# A nanobody on a CoA-binding protein: questions from the interface

The target is a CoA-binding protein from the Bacteroidota/Chlorobiota group.

Target sequence: MTTEDVLNNYKKIAVLGFSQNPVRPSNHITIYLQKVGYTVYGVNPGLAGREVDGIKCYGSLSEIKDEVDIVNVFRNARYLPEIIDEVLSLPYKPKVIWTQLEVVNADAKARAIAAGIDYVEDKCIYVEHKLNPNVKK

Starting nanobody, numbered sequentially from its first residue: DVQLQESGGGLVQAGGSLRLSCAASGSIDGIYVAGWWRQAPGKEREFVARITGGRITKLADSVKGRFTISIDSAENTLALQMNRLKPEDTAVYYCFALIGGLYWGQGTQVTVSS

Backbone model:
């Protein structure tokens, strides 16, 4: 799927590495996604059970009671292997893993694709939503 | 609040070079990403190049090996060096920067004649 297909067709986004610090991209980008109509879930062990800027936070992806469409990864690429492990252990299959800038790992990408999960790599979800004319605003 | 202004566009013959600059009105220290998109007549806007705060670059396949993106923090500018220009590079080039918010420039026309 293209980035515009993902953004136009899916609504529920788990943000891995969500931060309460408003200067961090994982904070202000998540607030943008909520503002433009996505359902967002903040994932950060340190924020489990909290609500930050109207965003419900969870300690892990598996603690979210909804089935999420997009797993948006802000965490350092060194965590991608364990993130793929967690995604593959879910009782459902997310539609797409979307890694932010510099979050790249070829083996992690291949593992997700082999499991039938679409993969967007090394792209900023805010830039793609805002600047791509084919994304419905 | 950051304002961006592109310069350096113009008319150039195929095989030639241009250097685009994007001047920022505020500090670009702490950017998440900055870069360039372009829009050719009758075409959709497309990605050209970006550079991260960690100075990791990425270019579209169509310009890889020909274009170079850089940041000059002292001058508060983003630059796009365009070499071996082709007629298909003809477009309005827009710079952008994401630093707390997403900012666009007004665009600069690049026209490559055959």
């Amino acid at each position: 799927m293209t980035t515009e297909d993902v953004l136009n067709n899916y609504k529920k986004i788990a943000v891995l590495g969500f931060s309460q610090n408003p200067v961090r991209p994982s904070n202000h980008i998540t607030i943008y996604l909520q503002k433009v109509g996505y359902t967002v879930y903040g994932v950060n062990p340190g924020l489990a059970g909290r609500e930050v800027d109207g965003i419900k936070c969870y300690g892990s992806l598996s603690e979210i009671k909804d089935e999420v469409d997009i797993v948006n990864v802000f965490r350092n690429a060194r965590y991608l292997p364990e993130i793929i492990d967690e995604v593959l252990s879910l009782p459902y299959k997310p539609k797409v893993i979307w890694t932010q800038l510099e979050v790249v790992n070829a083996d992690a990408k291949a593992r997700a694709i082999a499991a039938g999960i679409d993969y967007v790599e090394d792209k900023c979800i805010y830039v793609e939503h805002k600047l791509n004319p084919n994304v419905k605003k | 609040d950051v304002q961006l202004q592109e310069s350096g566009g113009g008319l150039v013959q195929a095989g030639g070079s241009l250097r685009l600059s994007c001047a920022a009105s505020g500090s670009i220290d702490g950017i998440y990403v900055a870069g360039w998109w372009r829009q050719a007549p009758g075409k959709e806007r497309e990605f050209v190049a970006r550079i991260t705060g960690g100075r990791i670059t990425k270019l579209a396949d169509s310009v890889k090996g020909r274009f170079t993106i850089s940041i000059d923090s002292a001058e508060n500018t983003l630059a796009l060096q365009m070499n071996r220009l082709k007629p298909e590079d003809t477009a309005v080039y827009y710079c952008f920067a994401l630093i707390g918010g997403l900012y666009w420039g007004q665009g600069t026309q690049v026209t490559v004649s055959s």

Every structure and every binding outcome below is computed by a predictive model; none is measured in an assay.

## From CDR1 to the CDR3 tip

Problem: Take the starting design as the reference. If I31M + G54S + F96M were the only difference from it, would predicted binding remain the same?

Solution: No, it is predicted to increase, and this mutant becomes the reference. In CDR2, Gly54 only grazes the target's Glu102, while Ser54 hydrogen-bonds to it, probably because serine brings a polar side chain that glycine lacks. In CDR3, Phe96 lies against the target's Val127 and Leu131, and Met96 keeps only a faint touch on Val127. Residue 31 in CDR1 has no steady target contact before or after. Elsewhere, the binder's Tyr32 gains a hydrogen bond to the backbone of Leu101, and Trp37 gains contact with Val127 as Leu102 loses it. The three changes arrive together, so none can claim the gain.

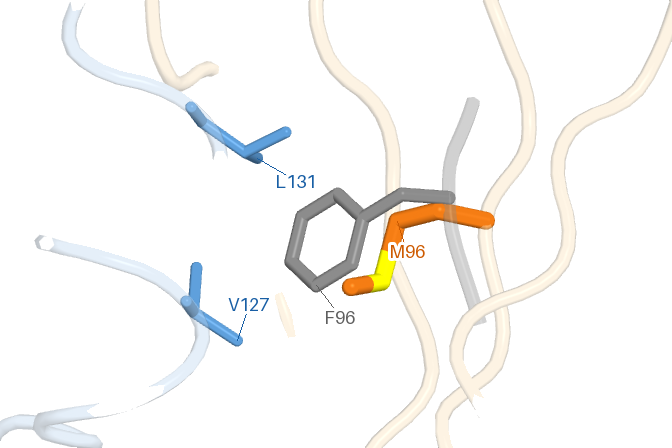
Close-up of F96M, with the old side chain in gray, the new one in orange and the target's Val127 and Leu131 in blue. Dashes in these pictures mark polar contacts in a single prediction; some don't hold up in repeat predictions, and the text doesn't count them.

## The CDR2 edge at Glu102

Problem: Does predicted binding survive I28L + S54N + I56V intact?

Solution: Yes, and it improves in the model, so this mutant is the new reference. Asn54 keeps serine's hydrogen bond to the target's Glu102 and also rests against it, plausibly because its side chain is longer. Val56, also in CDR2, touches Glu102 just as Ile56 does. Residue 28 in CDR1 has no steady contact with either side chain. Away from the changes, Met96 regains a firmer contact with Val127, while the binder's Glu44 gives up its contact with Pro133. The contacts favor position 54 as a contributor, but the mutant doesn't separate it from the other two changes.

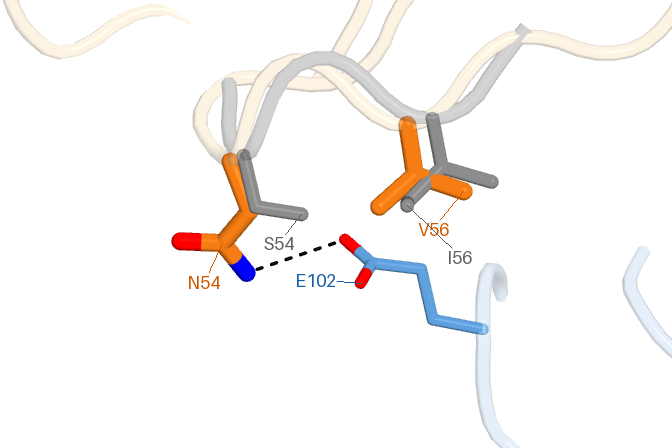
Close-up of S54N and I56V beside the target's Glu102.

Problem: Suppose V33L + R50Y + N54S were present. Would this binder be predicted to become a poorer binder of the target?

Solution: Yes, a poorer one, and the reference stays as it was. Arg50 in CDR2 forms a salt bridge with the target's Asp122; Tyr50 has no charge to offer and only brushes Leu101. That lost charge pairing is a likely part of the decline. Ser54 keeps the hydrogen bond to Glu102 but not the closer contact that Asn54 adds. Leu33 in CDR1 still lies against Leu101, as Val33 does. Nearby, Thr52 loses its contacts with the side chains of Leu101 and Glu102, Lys58 now sits close to the like-charged Lys123, and Glu44 trades its hydrogen bond with Asn134 for contact with Pro133.

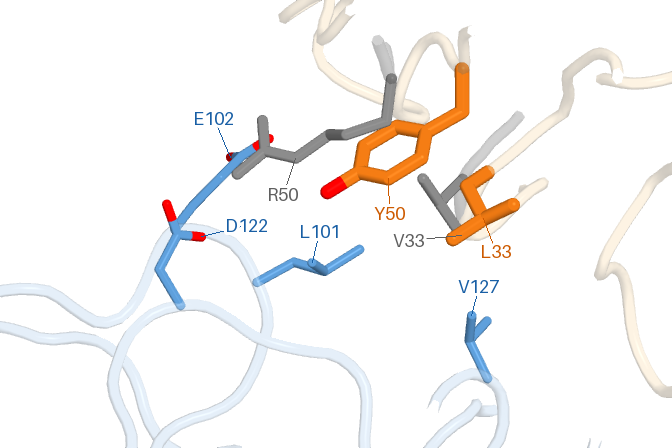
Close-up of V33L and R50Y near the target's Leu101, Glu102, Asp122 and Val127.

## Tyr32 and the residues around it

Problem: Weaker or stronger, by prediction: the binder with Y32F + L98N + G100R?

Solution: Weaker, by a large margin, and the reference is kept. In the reference, Tyr32 of CDR1 nestles among the target's Pro25, Ile29, Leu101 and Cys124, and its side chain hydrogen-bonds to Gln100 and to the backbone of Leu101. Phenylalanine keeps the ring but has no hydroxyl for those bonds, which may matter here. In CDR3, Leu98 lies against Tyr126, and the backbone of Gly100 hydrogen-bonds to His28. The model finds no dependable placement for the mutant, so its new contacts can't be read, nor the blame divided.

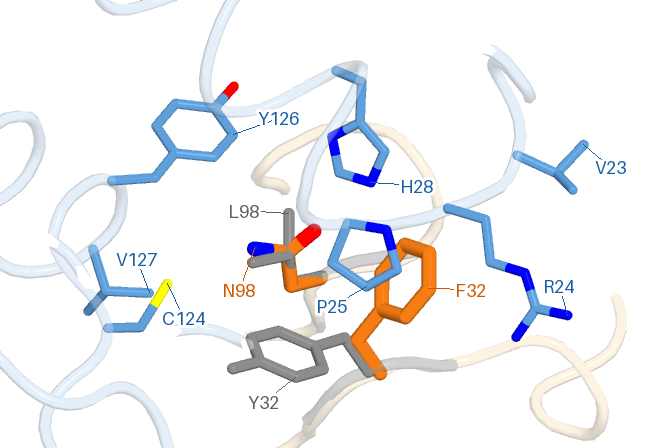
Close-up of Y32F and L98N, with the mutant laid onto the earlier pose, near target residues including Pro25, His28, Cys124 and Tyr126.

Problem: If we make Y32F + V33I + M96V, do we lose predicted affinity?

Solution: Yes, affinity is predicted to fall far, and the reference is unchanged. Tyr32 again gives up its hydroxyl, and with it the means to hydrogen-bond to Gln100 and the Leu101 backbone; that is a reasonable suspect, not a proven one. Val33 touches the target's Leu101, and Met96 touches Val127. Isoleucine and valine are also nonpolar, so those two changes alter shape and size more than character. With no trustworthy pose for the mutant, the three effects remain tangled.

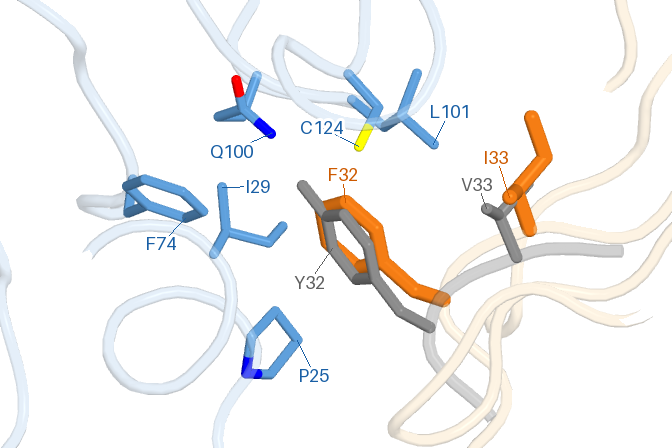
Close-up of Y32F and V33I near target residues including Pro25, Ile29, Gln100, Leu101 and Cys124.

Problem: Does Y32T + R50H + N54Y strengthen the predicted binding of the binder to the target?

Solution: No, predicted binding gets much weaker, and the reference holds. Three working contacts are altered at once: Tyr32 in its mostly nonpolar pocket, Arg50 in its salt bridge with the target's Asp122, and Asn54 in its hydrogen bond to Glu102. Threonine can still hydrogen-bond, but it is far smaller than tyrosine and has no ring, so it probably fills the space around Pro25 and Ile29 poorly. The model can't settle where this mutant sits, which leaves the share of each change open.

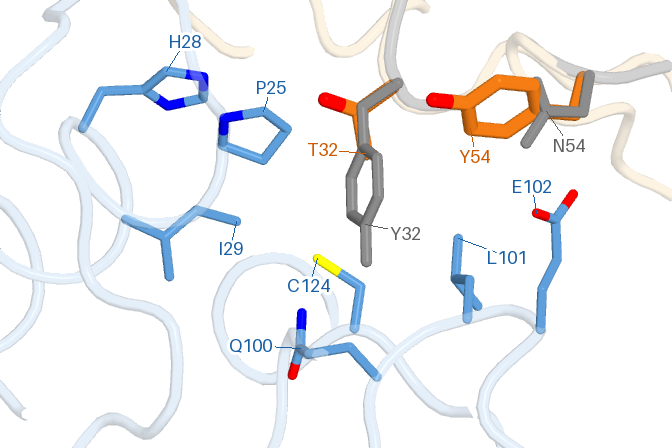
Close-up of Y32T and N54Y near target residues including Pro25, Ile29, Gln100, Leu101 and Glu102.

## The CDR3 glycines and Thr52

Problem: If N54Y + G100V + G101L were the only difference from the reference, would predicted binding remain the same?

Solution: No, it is predicted to decrease, so the reference stays. Tyr54 still lies against the target's Glu102 but loses asparagine's hydrogen bond to it, the one clear loss among the contacts and a possible reason for the decline. The CDR3 side looks no poorer: the backbone of Val100 keeps the hydrogen bond to His28 and its side chain adds contact there, the backbone of Ile99 gains a bond to His28, and Leu101 grazes Tyr126 much as Gly101 does. Extra contacts, then, don't guarantee a better prediction.

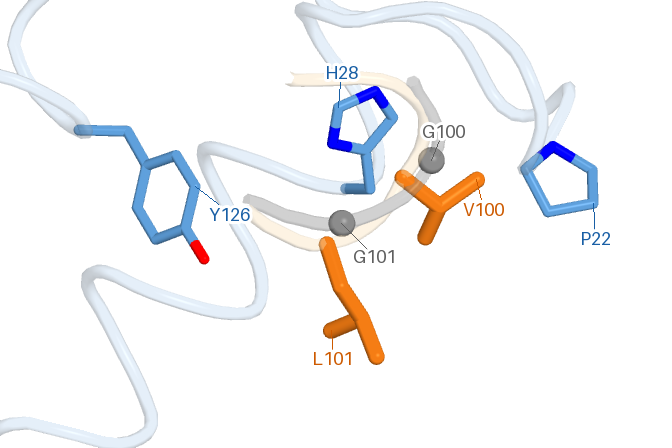
Close-up of G100V and G101L near the target's Pro22, His28 and Tyr126.

Problem: Does predicted binding survive T52Y + G100L + G101T intact?

Solution: No, it weakens greatly in the model, and the reference remains. Thr52 in CDR2 lies against the target's Leu101 and Glu102 and hydrogen-bonds to Glu102. Tyrosine also carries a hydroxyl but is much bulkier, so crowding at this spot is a fair guess. In CDR3, both glycines gain side chains beside His28 and Tyr126. No reliable pose emerges, and the mutant can't say which change does the harm.

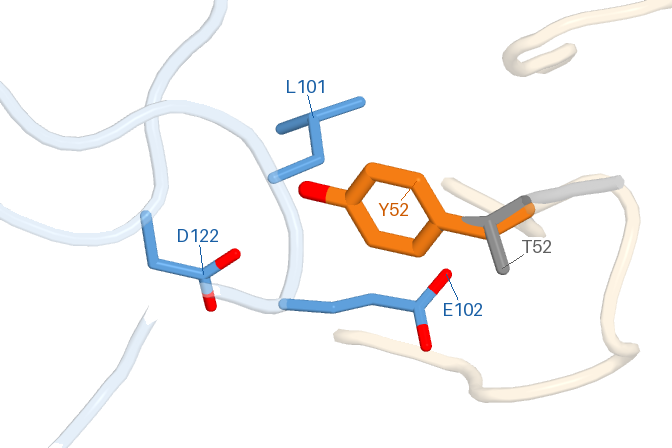
Close-up of T52Y, with the mutant laid onto the earlier pose, near the target's Leu101, Glu102 and Asp122.

## Position 96 against Val127 and Leu131

Problem: Suppose M96F were present. Would this binder be predicted to become a poorer binder of the target?

Solution: No, a better one, and it becomes the reference. Here a single change stands alone, so the predicted gain belongs to it. Met96 in CDR3 touches the target's Val127; Phe96 reaches both Val127 and Leu131, probably because its broad nonpolar ring covers more of this greasy patch. The framework also gains: Trp37 meets Asn132, Glu44 meets Pro133, and Arg45 hydrogen-bonds to the backbone of Leu131. This change restores the starting residue, which suggests that the first mutant improved in spite of F96M rather than because of it.

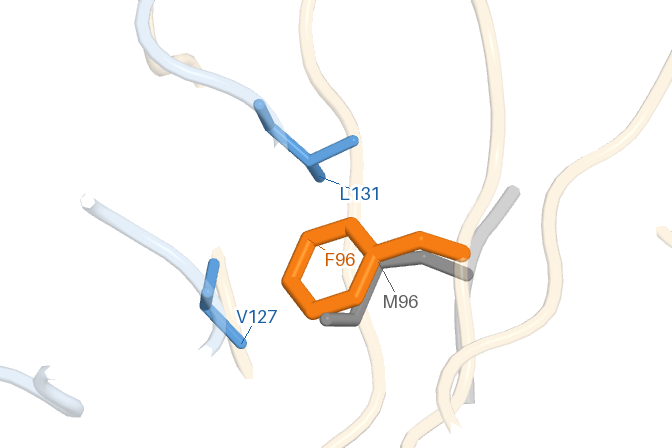
Close-up of M96F near the target's Val127 and Leu131.

## Tyr32 in company with CDR2 and CDR3

Problem: Weaker or stronger, by prediction: the binder with Y32W + R50P + L98F?

Solution: Weaker, and by a wide margin; the reference stands. Tryptophan keeps an aromatic face for the pocket around the target's Pro25 and Ile29, but it is larger than tyrosine. Proline at 50 has no positive charge to pair with Asp122, a likely cost. Leu98, which now touches both His28 and Tyr126, gives way to a larger ring. The model offers no firm pose, so the contacts can't rank these three.

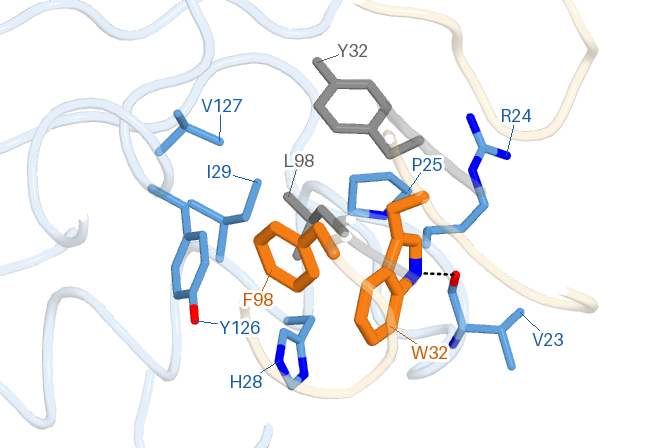
Close-up of Y32W and L98F near target residues including Pro25, His28, Ile29 and Tyr126.

Problem: If we make Y32M + N54K + F96W, do we lose predicted affinity?

Solution: Yes, affinity is predicted to drop sharply, and the reference is retained. Methionine is nonpolar, like much of the Tyr32 pocket, but it can't replace the side-chain hydrogen bonds to the target's Gln100 and Leu101 backbone, which may be part of the trouble. Lys54 would bring a positive charge toward Glu102, a pairing that looks favorable on paper, and Trp96 a larger ring toward Val127 and Leu131. Neither rescues the mutant, whose position on the target stays unresolved.

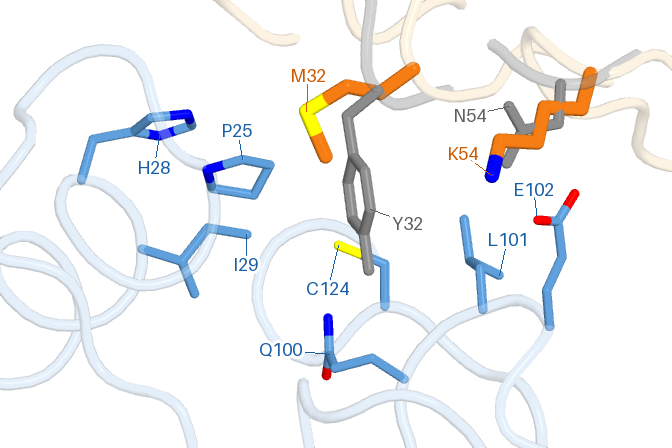
Close-up of Y32M and N54K near target residues including Pro25, Ile29, Gln100, Leu101 and Glu102.

Problem: Does Y32L + L98F + G100N strengthen the predicted binding of the binder to the target?

Solution: No, predicted binding becomes far weaker, with the reference unchanged. Leucine suits a nonpolar pocket yet has neither tyrosine's ring nor its hydroxyl, so the bonds to the target's Gln100 and Leu101 backbone probably go. Phe98 puts a ring where Leu98 meets His28 and Tyr126, and Asn100 adds a polar side chain where glycine only skims His28. Again the modelled pose is too uncertain to separate them.

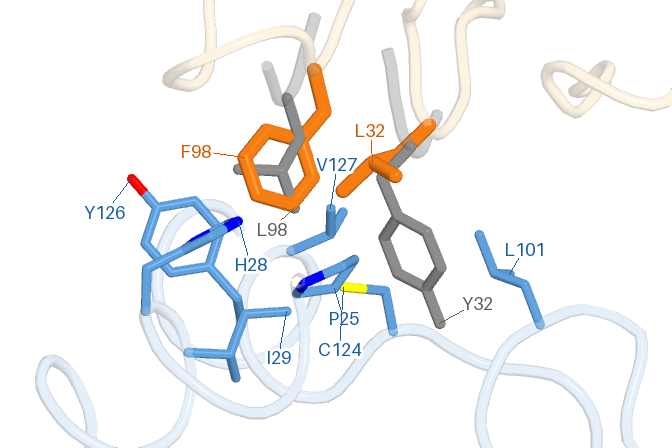
Close-up of L98F and Y32L near target residues including Pro25, His28, Leu101 and Tyr126.

Problem: If Y32R + T52V + F96M were the only difference from the reference, would predicted binding remain the same?

Solution: No, it is predicted to decrease greatly, and the reference survives. Arginine would place a positive charge in Tyr32's largely nonpolar surroundings, a poor match by polarity. Valine resembles threonine in size but can't make Thr52's hydrogen bond to the target's Glu102. Met96 is less of a suspect, since an earlier reference carried it. The pose is undefined, so the first two changes can't be told apart.

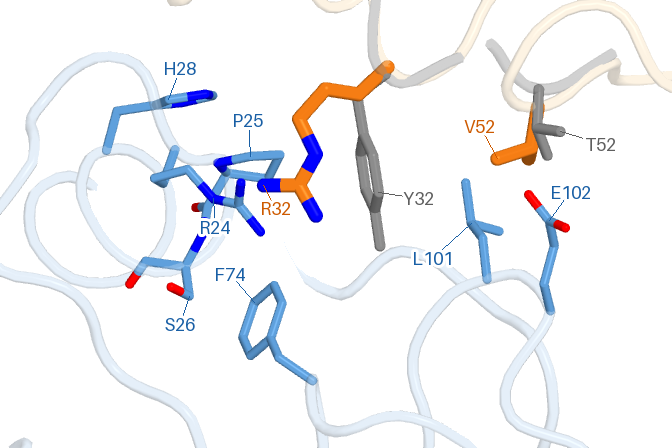
Close-up of Y32R and T52V, with the mutant laid onto the earlier pose, near target residues including Pro25, Phe74, Leu101 and Glu102.

## Leu98 and Tyr32 examined further

Problem: Does predicted binding survive L98Y intact?

Solution: No, it weakens severely in the model, and the reference stays. The change is alone, so the loss is its own. Yet Tyr98 appears to gain: it keeps contact with the target's His28 and Tyr126, adds Ile29, and hydrogen-bonds to His28. The losses lie elsewhere, in Tyr32's bond to the Leu101 backbone, Trp37's contact with Asn132 and Glu44's with Pro133. Perhaps the bulkier side chain disturbs its neighbors, but these contacts don't fully explain so large a drop.

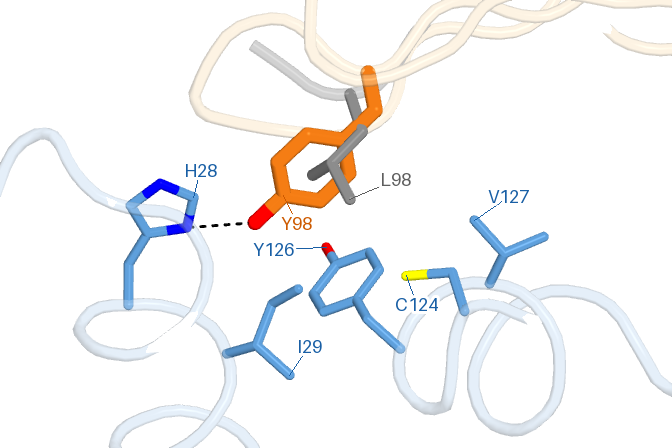
Close-up of L98Y near the target's His28, Ile29, Cys124, Tyr126 and Val127.

Problem: Suppose Y32R were present. Would this binder be predicted to become a poorer binder of the target?

Solution: Yes, a far poorer one, and the reference is kept. With nothing else altered, the loss belongs to this change. The model moves the binder to a different pose, where Arg32 forms a salt bridge with the target's Asp85 but also sits near the like-charged Arg111. The original pocket of Pro25, Ile29, Leu101 and Cys124 is left behind, presumably because a charged side chain suits it badly.

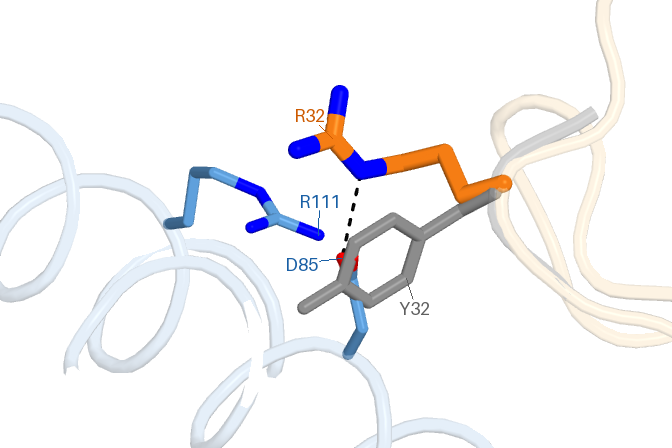
Close-up of Y32R near the target's Asp85 and Arg111, with the old binder laid onto the new pose.

Problem: Weaker or stronger, by prediction: the binder with Y32K + N54S + G101F?

Solution: Weaker, again by a large margin, so the reference remains. Lysine, like arginine, brings a positive charge to the Tyr32 pocket and lacks an aromatic ring, which probably counts against it. Ser54 is the milder change, having served in an earlier reference with its hydrogen bond to the target's Glu102. Phe101 puts a large ring where glycine merely grazes Tyr126. No pose can be trusted, so the effect of Phe101 stays unknown.

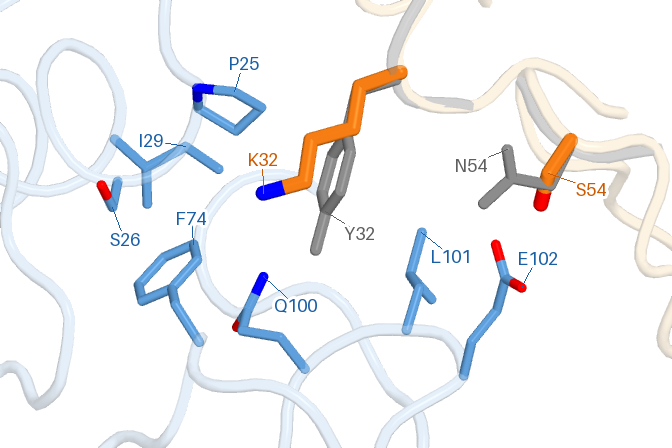
Close-up of Y32K and N54S, with the mutant laid onto the earlier pose, near target residues including Pro25, Ile29, Gln100, Leu101 and Glu102.

## What this target wants from a binder

The best design overall is the reference set by M96F. It differs from the start by I28L, I31M, G54N and I56V, and is predicted to bind far better.

Final nanobody sequence: DVQLQESGGGLVQAGGSLRLSCAASGSLDGMYVAGWWRQAPGKEREFVARITGNRVTKLADSVKGRFTISIDSAENTLALQMNRLKPEDTAVYYCFALIGGLYWGQGTQVTVSS

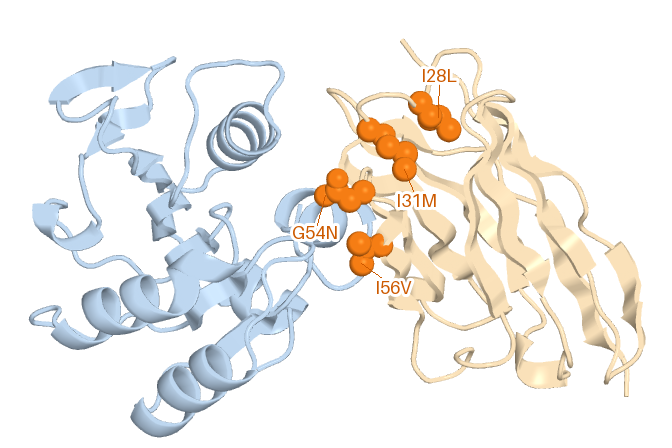
The whole final complex, with the target in pale blue, the binder in pale orange and the side chains that differ from the start as orange spheres.

The predictions favor tyrosine at 32, where a ring and a hydroxyl serve a nonpolar pocket with hydrogen-bonding partners at its edge. All seven replacements tried there accompany large predicted losses, though only arginine is tested alone.

In CDR2, they favor a positive charge at 50 facing the target's Asp122; Lys58 pairs with the same residue but is never varied. A compact, hydrogen-bonding side chain at 52 and asparagine at 54 suit Glu102, although every test of these positions comes in combination.

In CDR3, a broad nonpolar side chain at 96 suits Val127 and Leu131, with phenylalanine favored over methionine in a direct comparison. Leucine is favored at 98: tyrosine alone is costly, while phenylalanine and asparagine fail only in company. Filling in Gly100 or Gly101 never accompanies a gain, but neither is tested alone.

The advice, then, is to keep Tyr32, Arg50, Phe96 and Leu98, to avoid charge in the Tyr32 pocket, and to be wary of added bulk at 52 and 98, even when it promises more contacts.